# Side-chain swaps in a minibinder against a DUF3168 domain protein

The chemical problem at this site is a surface made largely of loops and strand edges, where a binder must accommodate backbone polar groups, nonpolar patches and charges of both signs. The target is a DUF3168 domain-containing protein from Alcaligenaceae, and the binder is a 66-residue helical miniprotein. All structures and binding outcomes here are computed predictions, not measurements.

Target sequence: MLDDVKAWIQAIIGSGYAYSMGMWVDNASNSASKICSIQAGGGSPPVVDTRHQRIRVVLLGGREQTPGGASDKATIMTDANALVRATLNGPVPCGTATINTISEPIGPGYTTESRPWVEVSFEILF

Starting binder: STEAMFRRYVPKLVRLYDESYEARSATLREFRAEAKARGVSNRDFKILGQRLHDEVPRRYRELAAQ

The predicted pose of the binder on its target:
């Protein structure tokens, strides 16, 4: 399931991100890299109804002080909005019934390492 | 018709209701491929997907109550 979601995200925002299945790692070797963290959300209490999965996507720019990092804030905001628009009129992830946004993008904010970030949350129906 | 296609997939997914993601996703891939072959737009397919997600559990519960 997460591999199908990653493929869907990458088709929309491109390969310019280091994709992390789960929490991202921030270190000196990736300080200038944009990161796309794809996280499975916590489940609801057990129900008999249809399957669904919350997905939290965090887009991070490179650390602001790195070359190119200053422009990454605008880029991740543009890409977050592209993901939201794709849920309205774009193709759904393969192997799913559909994908919906839960909210508007949250952010931008900054990590303690000075990466700009934006968060988009989805619900995958299957 | 598109509606006839949709109606064929409801019972297929009801039978898979308690199965793994992999089993359900294989059928959903077939559904997507058939919809694409019929020229269903991305927007209309999203609507069908939502309907499928709503109807399959309803039908599952109806059968369980009999």
């Amino acid at each position: 399931m997460l591999d199908d979601v990653k493929a869907w995200i990458q088709a929309i925002i491109g390969s310019g991100y280091a994709y992390s299945m789960g929490m991202w790692v921030d270190n000196a070797s990736n300080s200038a890299s944009k990161i796309c963290s794809i996280q499975a959300g916590g489940g609801s209490p057990p129900v008999v109804d249809t399957r669904h999965q919350r997905i939290r996507v965090v887009l991070l720019g490179g650390r602001e002080q790195t070359p190119g990092g200053a422009s990454d804030k605008a880029t991740i905001m543009t890409d977050a909005n592209a993901l939201v628009r794709a849920t309205l009129n774009g193709p759904v992830p393969c192997g799913t019934a559909t994908i919906n946004t839960i909210s508007e993008p949250i952010g931008p904010g900054y990590t303690t390492e000075s990466r700009p970030w934006v968060e988009v949350s989805f619900e995958i129906l299957f | 018709s598109t509606e006839a296609m949709f109606r064929r997939y409801v019972p297929k997914l009801v039978r898979l209701y308690d199965e793994s993601y992999e089993a359900r996703s294989a059928t959903l891939r077939e559904f997507r491929a058939e919809a694409k072959a019929r020229g269903v737009s991305n927007r209309d397919f999203k609507i069908l997907g939502q309907r499928l997600h709503d109807e399959v559990p309803r039908r599952y519960r109806e059968l369980a109550a009999q």

Binder helix 2 lies against target C94–A97 and the terminal F126, while helix 3 reaches target T87–V92 and T98–N100. Each step is compared with the parent sequence, the best design so far. Residues are the binder's unless marked as the target's.

## Step 1: E19→R, Y21→W and Q50→Y

With E19→R, Y21→W and Q50→Y, predicted binding is greatly reduced. In the parent, loop residue E19 has no stable contact, Y21 in helix 2 rests on target M1 and F126 and hydrogen-bonds to target D4, and Q50 in helix 3 hydrogen-bonds to target N100. The variant cannot be placed reliably. Larger rings may crowd the interface, but no swap is isolated.

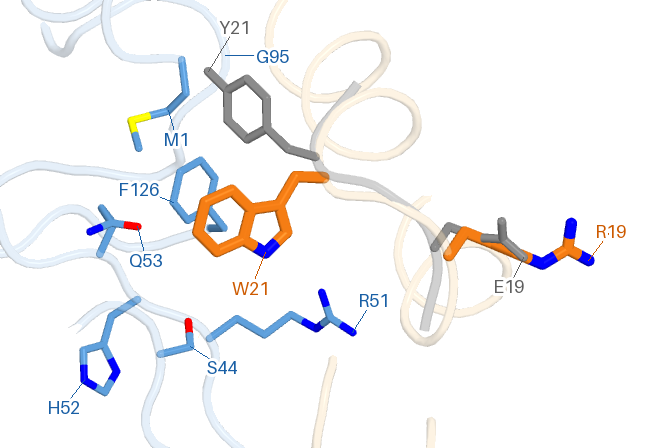
Y21→W and E19→R with target M1, R51, G95 and F126; old side chains are gray, new ones orange and target residues blue. The close-ups each come from a single predicted structure, whose polar contacts are dashed; the text follows the consensus of the predictions, so the two can differ.

## Step 2: R24→M

R24→M in helix 2 is predicted to bind more weakly. Methionine keeps the packing against target R51 and removes a pairing of like charges, but loses the hydrogen bond to the target F126 backbone. Y21 also shifts from target M1 and D4 toward R51 and H52. Arginine's hydrogen bonding seems to outweigh the repulsion.

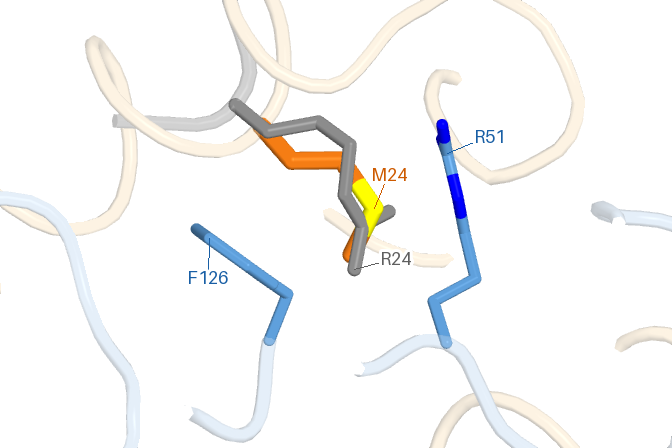
R24→M with target R51 and F126.

## Step 3: K46→I

The calculation strongly disfavors K46→I in helix 3. Lysine lies against target T87 and hydrogen-bonds to target T98, N100 and the backbone of T87 and I99. Isoleucine's side chain can donate no such bonds, which probably explains why no dependable binding mode emerges.

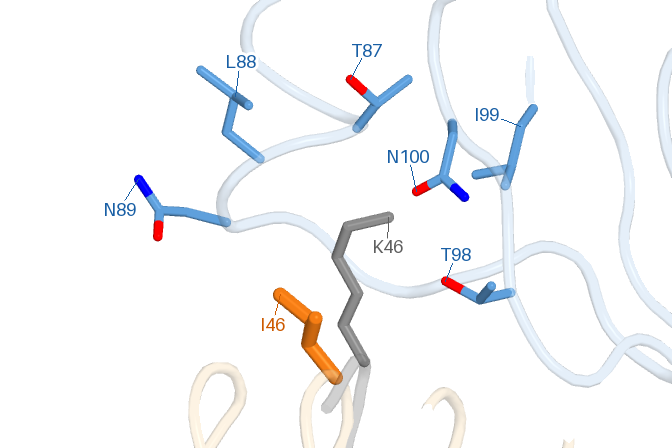
K46→I laid onto the parent's pose, with target T87, T98, I99 and N100.

## Step 4: R29→L

R29→L in helix 2 is predicted to be harmful. Arginine touches target G95 and forms a salt bridge with target D4. Leucine covers target C94 and G95, but this packing apparently does not compensate for the lost charge pair.

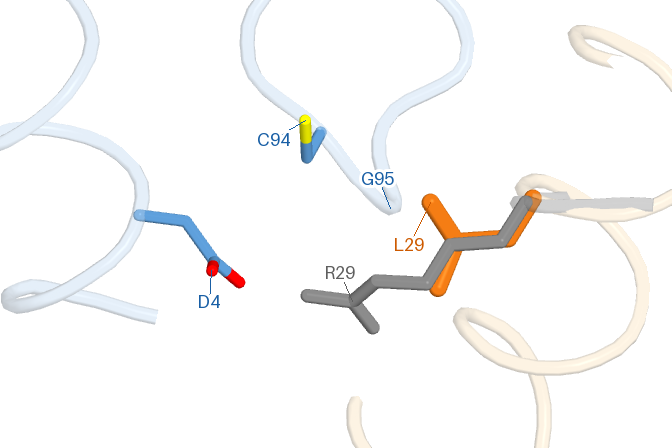
R29→L with target D4, C94 and G95.

## Step 5: R32→Q, S41→T and P57→D

Together, R32→Q, S41→T and P57→D improve predicted binding, and the variant becomes the parent sequence. In helix 2, Q32 keeps arginine's contact with target C94 and adds hydrogen bonds to the backbone of target P93, G95 and T96. An amide suits such a loop because it both donates and accepts.

Loop position 41 has no lasting contact before or after, and position 57 in helix 3 gives up a marginal one with target D49. Y21 gains contacts with target C94 and G95, while F45 leaves target V92. Q32 is a plausible cause of the gain, though it is not tested alone.

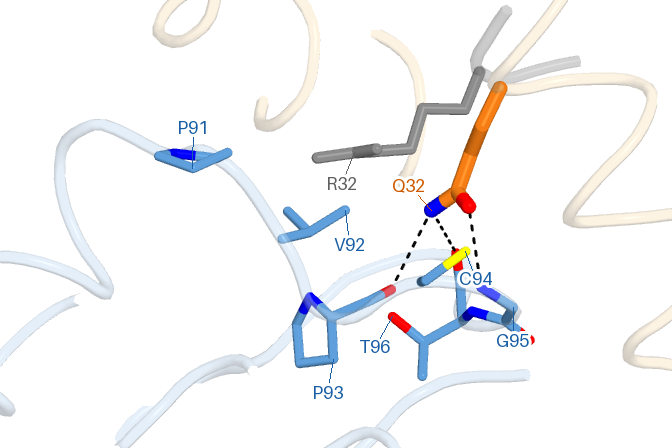
R32→Q with the target loop from P91 to T96.

## Step 6: R29→K

R29→K is inferior by the score. Lysine retains the charge and the packing on target C94 and G95, yet the salt bridge to target D4 disappears, and Y21 leaves target G95. Arginine's longer reach and broad guanidinium group may be what the bridge requires.

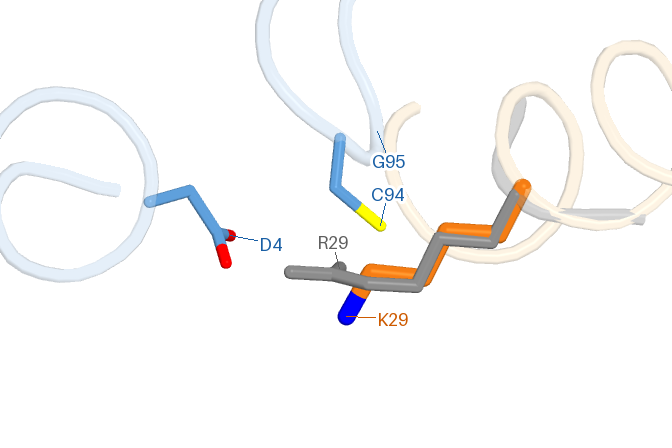
R29→K with target D4, C94 and G95.

## Step 7: E19→K, E22→M, R24→M and R29→M

Combining E19→K, E22→M, R24→M and R29→M reduces predicted binding. K19 and M22 make no persistent contact. M24 loses target F126, M29 loses target D4 and G95, and Y21 loses its hydrogen bonds. New contacts from S25, F45 and H53 appear insufficient. The result agrees with the single swaps at 24 and 29, without apportioning blame.

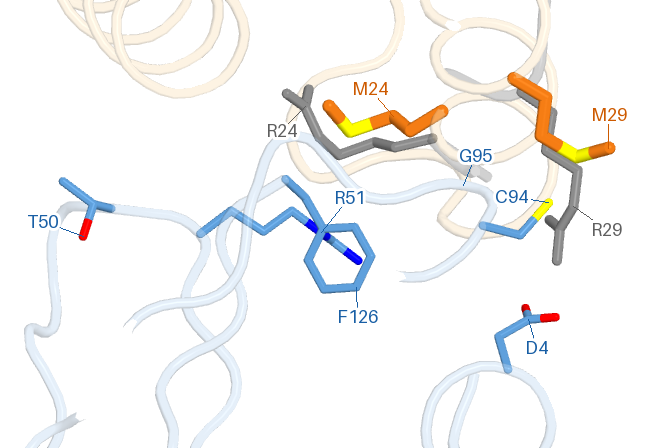
R24→M and R29→M with target D4, R51, C94, G95 and F126.

## Step 8: R29→N

The R29→N variant is predicted to bind more weakly. Asparagine hydrogen-bonds to the target G95 backbone but gives up the salt bridge and packing, and Y21 moves from target D4, C94 and G95 toward T50 and Q53. Every replacement so far at 29 loses target D4, suggesting that this pairing matters.

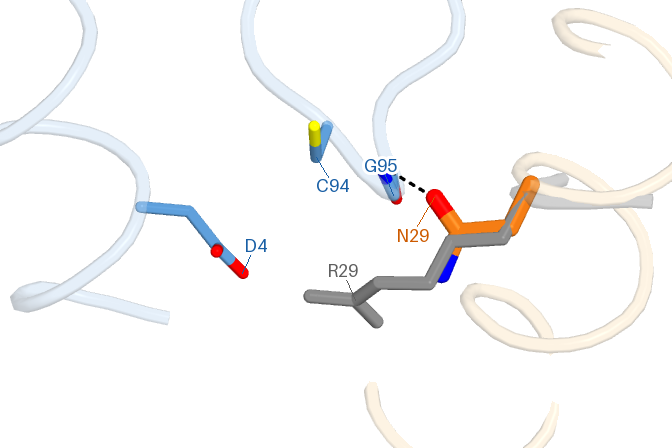
R29→N with target D4, C94 and G95.

## Step 9: Y21→F, R29→H, K46→E and Q50→R

Y21→F, R29→H, K46→E and Q50→R are jointly predicted to be very harmful. The binder adopts a different pose: F21 meets target W24, V58, W117 and E119, while H29, E46 and R50 hydrogen-bond to target E113, S20 and M21, respectively. Removing the polar groups that engage target D4 and T98–N100 may leave too little to hold the original site.

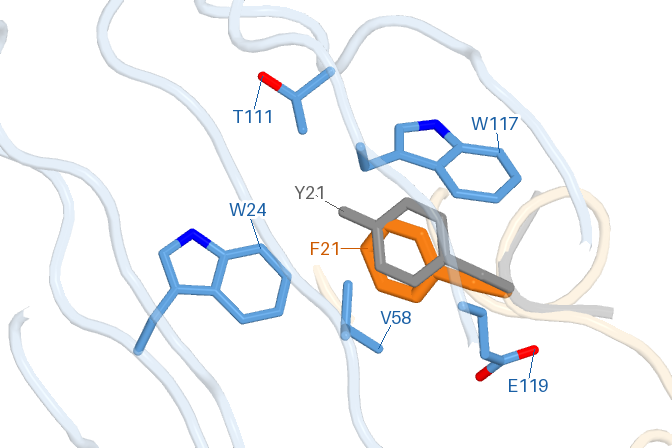
Y21→F with target W24, V58, W117 and E119, the parent binder laid onto the variant's pose.

## Step 10: S25→L

Predicted binding falls sharply with S25→L in helix 2. Serine sits against target G95, and leucine extends to target F126 as well. Y21 loses target D4, C94 and G95, while E19 and R24 engage target T50. The added bulk may displace the helix from a closely fitting loop.

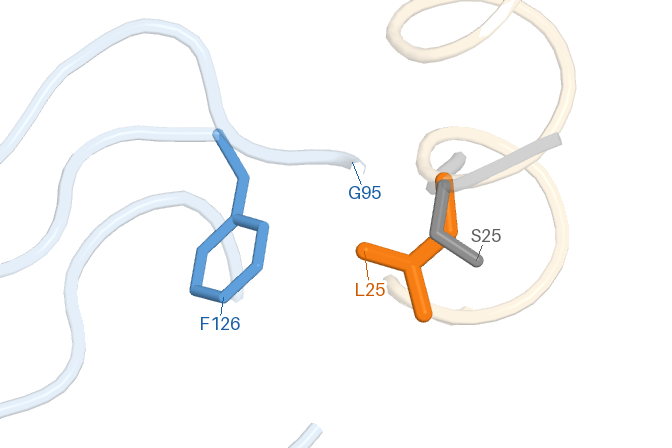
S25→L with target G95 and F126.

## Step 11: R59→Q

R59→Q in helix 3 is favored by the calculation and is carried forward. Neither side chain has a sustained target contact. F45 regains target V92, while D57 approaches the like charge of target D49. These indirect changes do not clearly explain the gain.

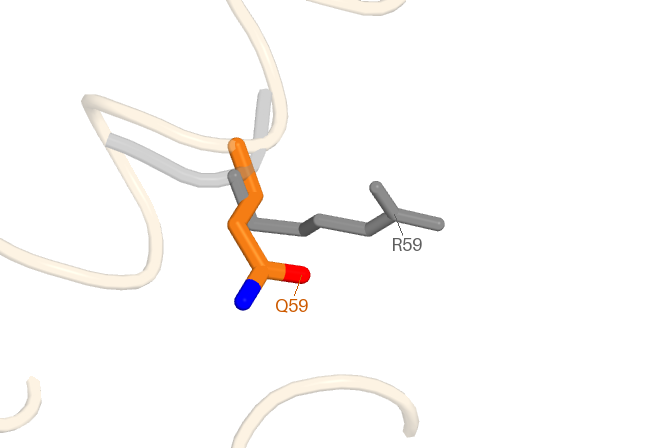
R59→Q, with no target residue near enough to be drawn.

## Step 12: R43→S

R43→S in helix 3 is predicted to bind much more weakly. Arginine only grazes target N89, and serine packs against it. Elsewhere, N42 loses target G90, and both Q32 and Y21 lose a contact with target C94. The fit along this loop may loosen, but the local contact does not account for so large an effect.

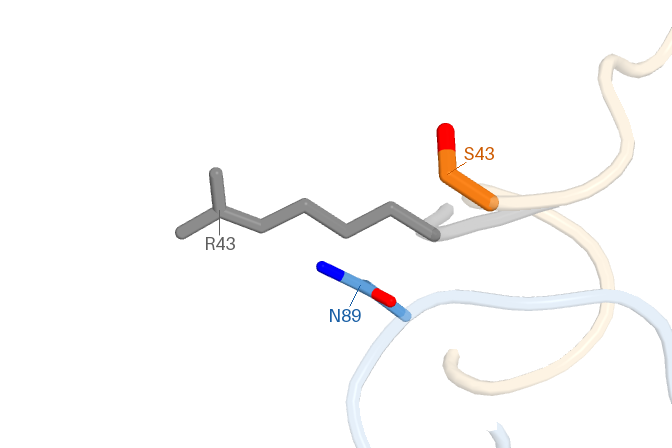
R43→S with target N89.

## Step 13: T2→V, E30→R, N42→Y and K46→R

The set T2→V, E30→R, N42→Y and K46→R is far inferior by the score. Positions 2 and 30, in helices 1 and 2, stay clear of the target, and Y42 touches target G90 and P91 as asparagine does. R46 keeps hydrogen bonds to target T87 and N100 but loses those to T98 and I99. Lysine's compact tip may fit better, although the other swaps could contribute.

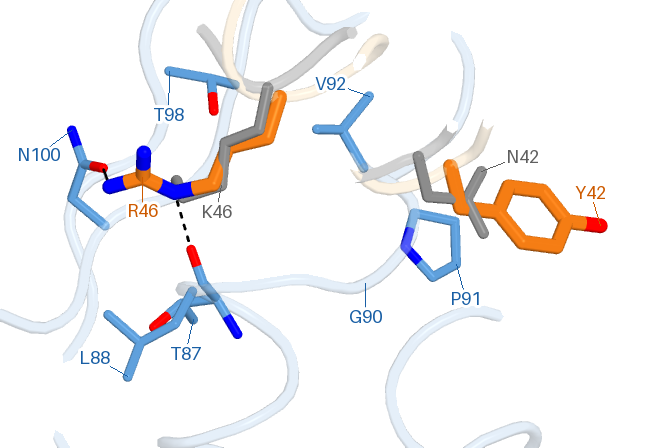
K46→R and N42→Y with target T87, G90, P91, T98 and N100.

## Step 14: E19→S, Y21→Q, N42→D and D44→E

With E19→S, Y21→Q, N42→D and D44→E, the binder is predicted to bind more tightly, and all are kept. The S19 backbone gains a hydrogen bond to target T50. Q21 retains target F126 but gives up tyrosine's contacts with target M1, D4 and C94. In helix 3, D42 still rests on target G90 and P91, and position 44 remains uninvolved.

R24 gains packing and a hydrogen bond with target T50, S25 hydrogen-bonds to the target G95 backbone, and D57 is no longer near target D49. Smaller residues at 19 and 21 may let helix 2 settle better, but the credit belongs to the set.

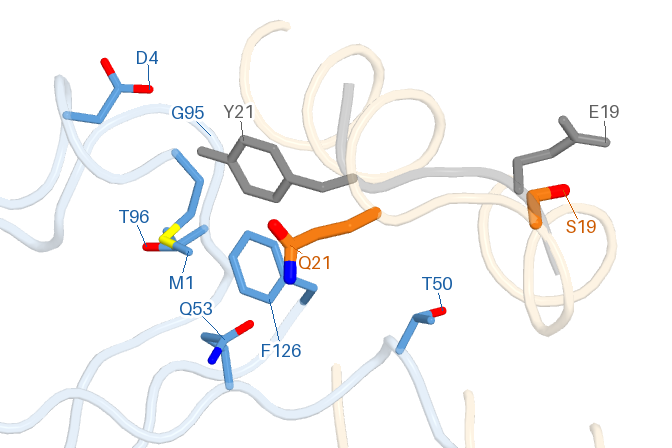
Y21→Q and E19→S with target M1, D4, T50, G95 and F126.

## Step 15: L28→E

L28→E in helix 2 greatly reduces predicted binding. Leucine nestles among target G95, T96, A97 and F126, whereas the glutamate variant has no reliable placement. Burying a carboxylate against this mostly nonpolar patch is probably costly.

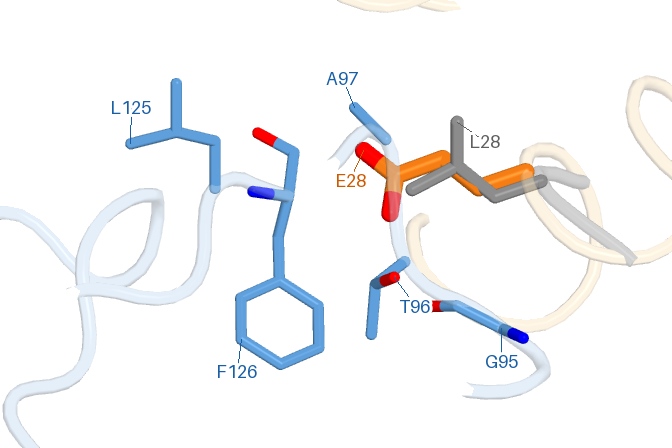
L28→E laid onto the parent's pose, with target G95, T96, A97 and F126.

## Step 16: Y17→N, Q21→R, L28→A and R29→M

The calculation strongly disfavors Y17→N, Q21→R, L28→A and R29→M in combination. Loop residue N17 keeps target R51 and adds a backbone bond to target T50, which S19 loses. R21 adds target T50, H52 and Q53. However, A28 no longer reaches target A97 or F126, and M29 lacks the bridge to target D4. These losses plausibly outweigh the gains, though their shares are unknown.

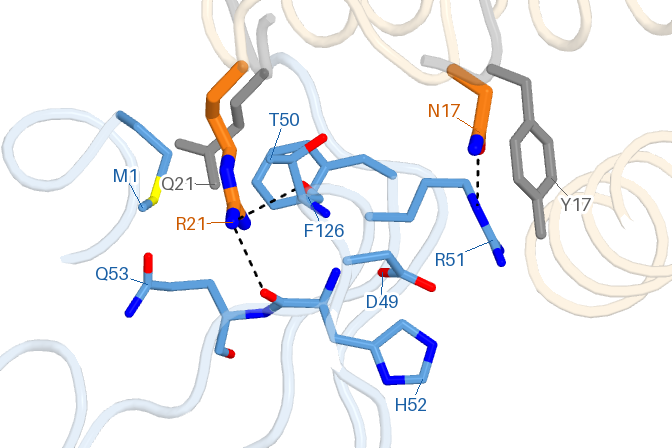
Q21→R and Y17→N with target T50, R51, H52, Q53 and F126.

## The resulting design

The best design is that of step 14, carrying E19→S, Y21→Q, R32→Q, S41→T, N42→D, D44→E, P57→D and R59→Q. It is predicted to bind much more tightly than the start, with a confidently modelled interface.

Final binder: STEAMFRRYVPKLVRLYDSSQEARSATLREFQAEAKARGVTDREFKILGQRLHDEVDRQYRELAAQ

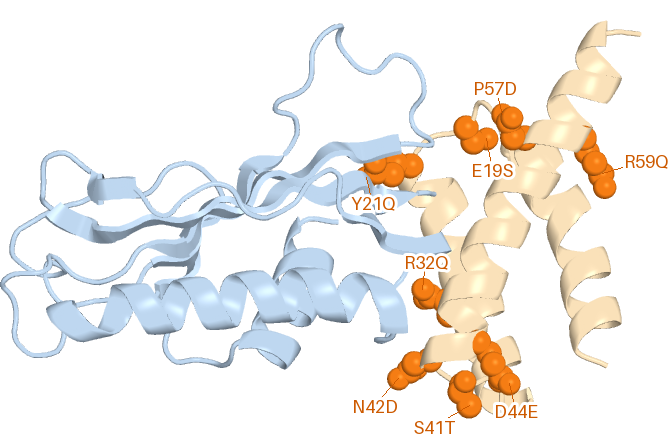
The whole final complex, with the target pale blue, the binder pale orange and side chains that differ from the start as orange spheres.

## What the predictions favor at this site

The predictions favor a nonpolar center surrounded by well-placed polar groups. Leucine at 28 covers target G95–A97 and F126, and lysine at 46 bonds with target T87 and T98–N100. Arginine is preferred at 29 for target D4, at 24 for target T50 and F126, and at 43 near target N89, for less clear reasons. Position 25 favors a small residue against target G95.

Glutamine at 32 suits the target P93–T96 backbone, and S19 and Q21 suit the region around target T50 and F126, although these come from combined swaps. In the final model, F45 covers target V92, Q50 bonds to target N100, and Y17, H53 and D57 surround target R51, with D57 forming a salt bridge.

The calculations argue against a negative charge at 28, bulk at 25, serine at 43, nonpolar replacements at 24, 29 or 46, and treating lysine as equivalent to arginine at 29.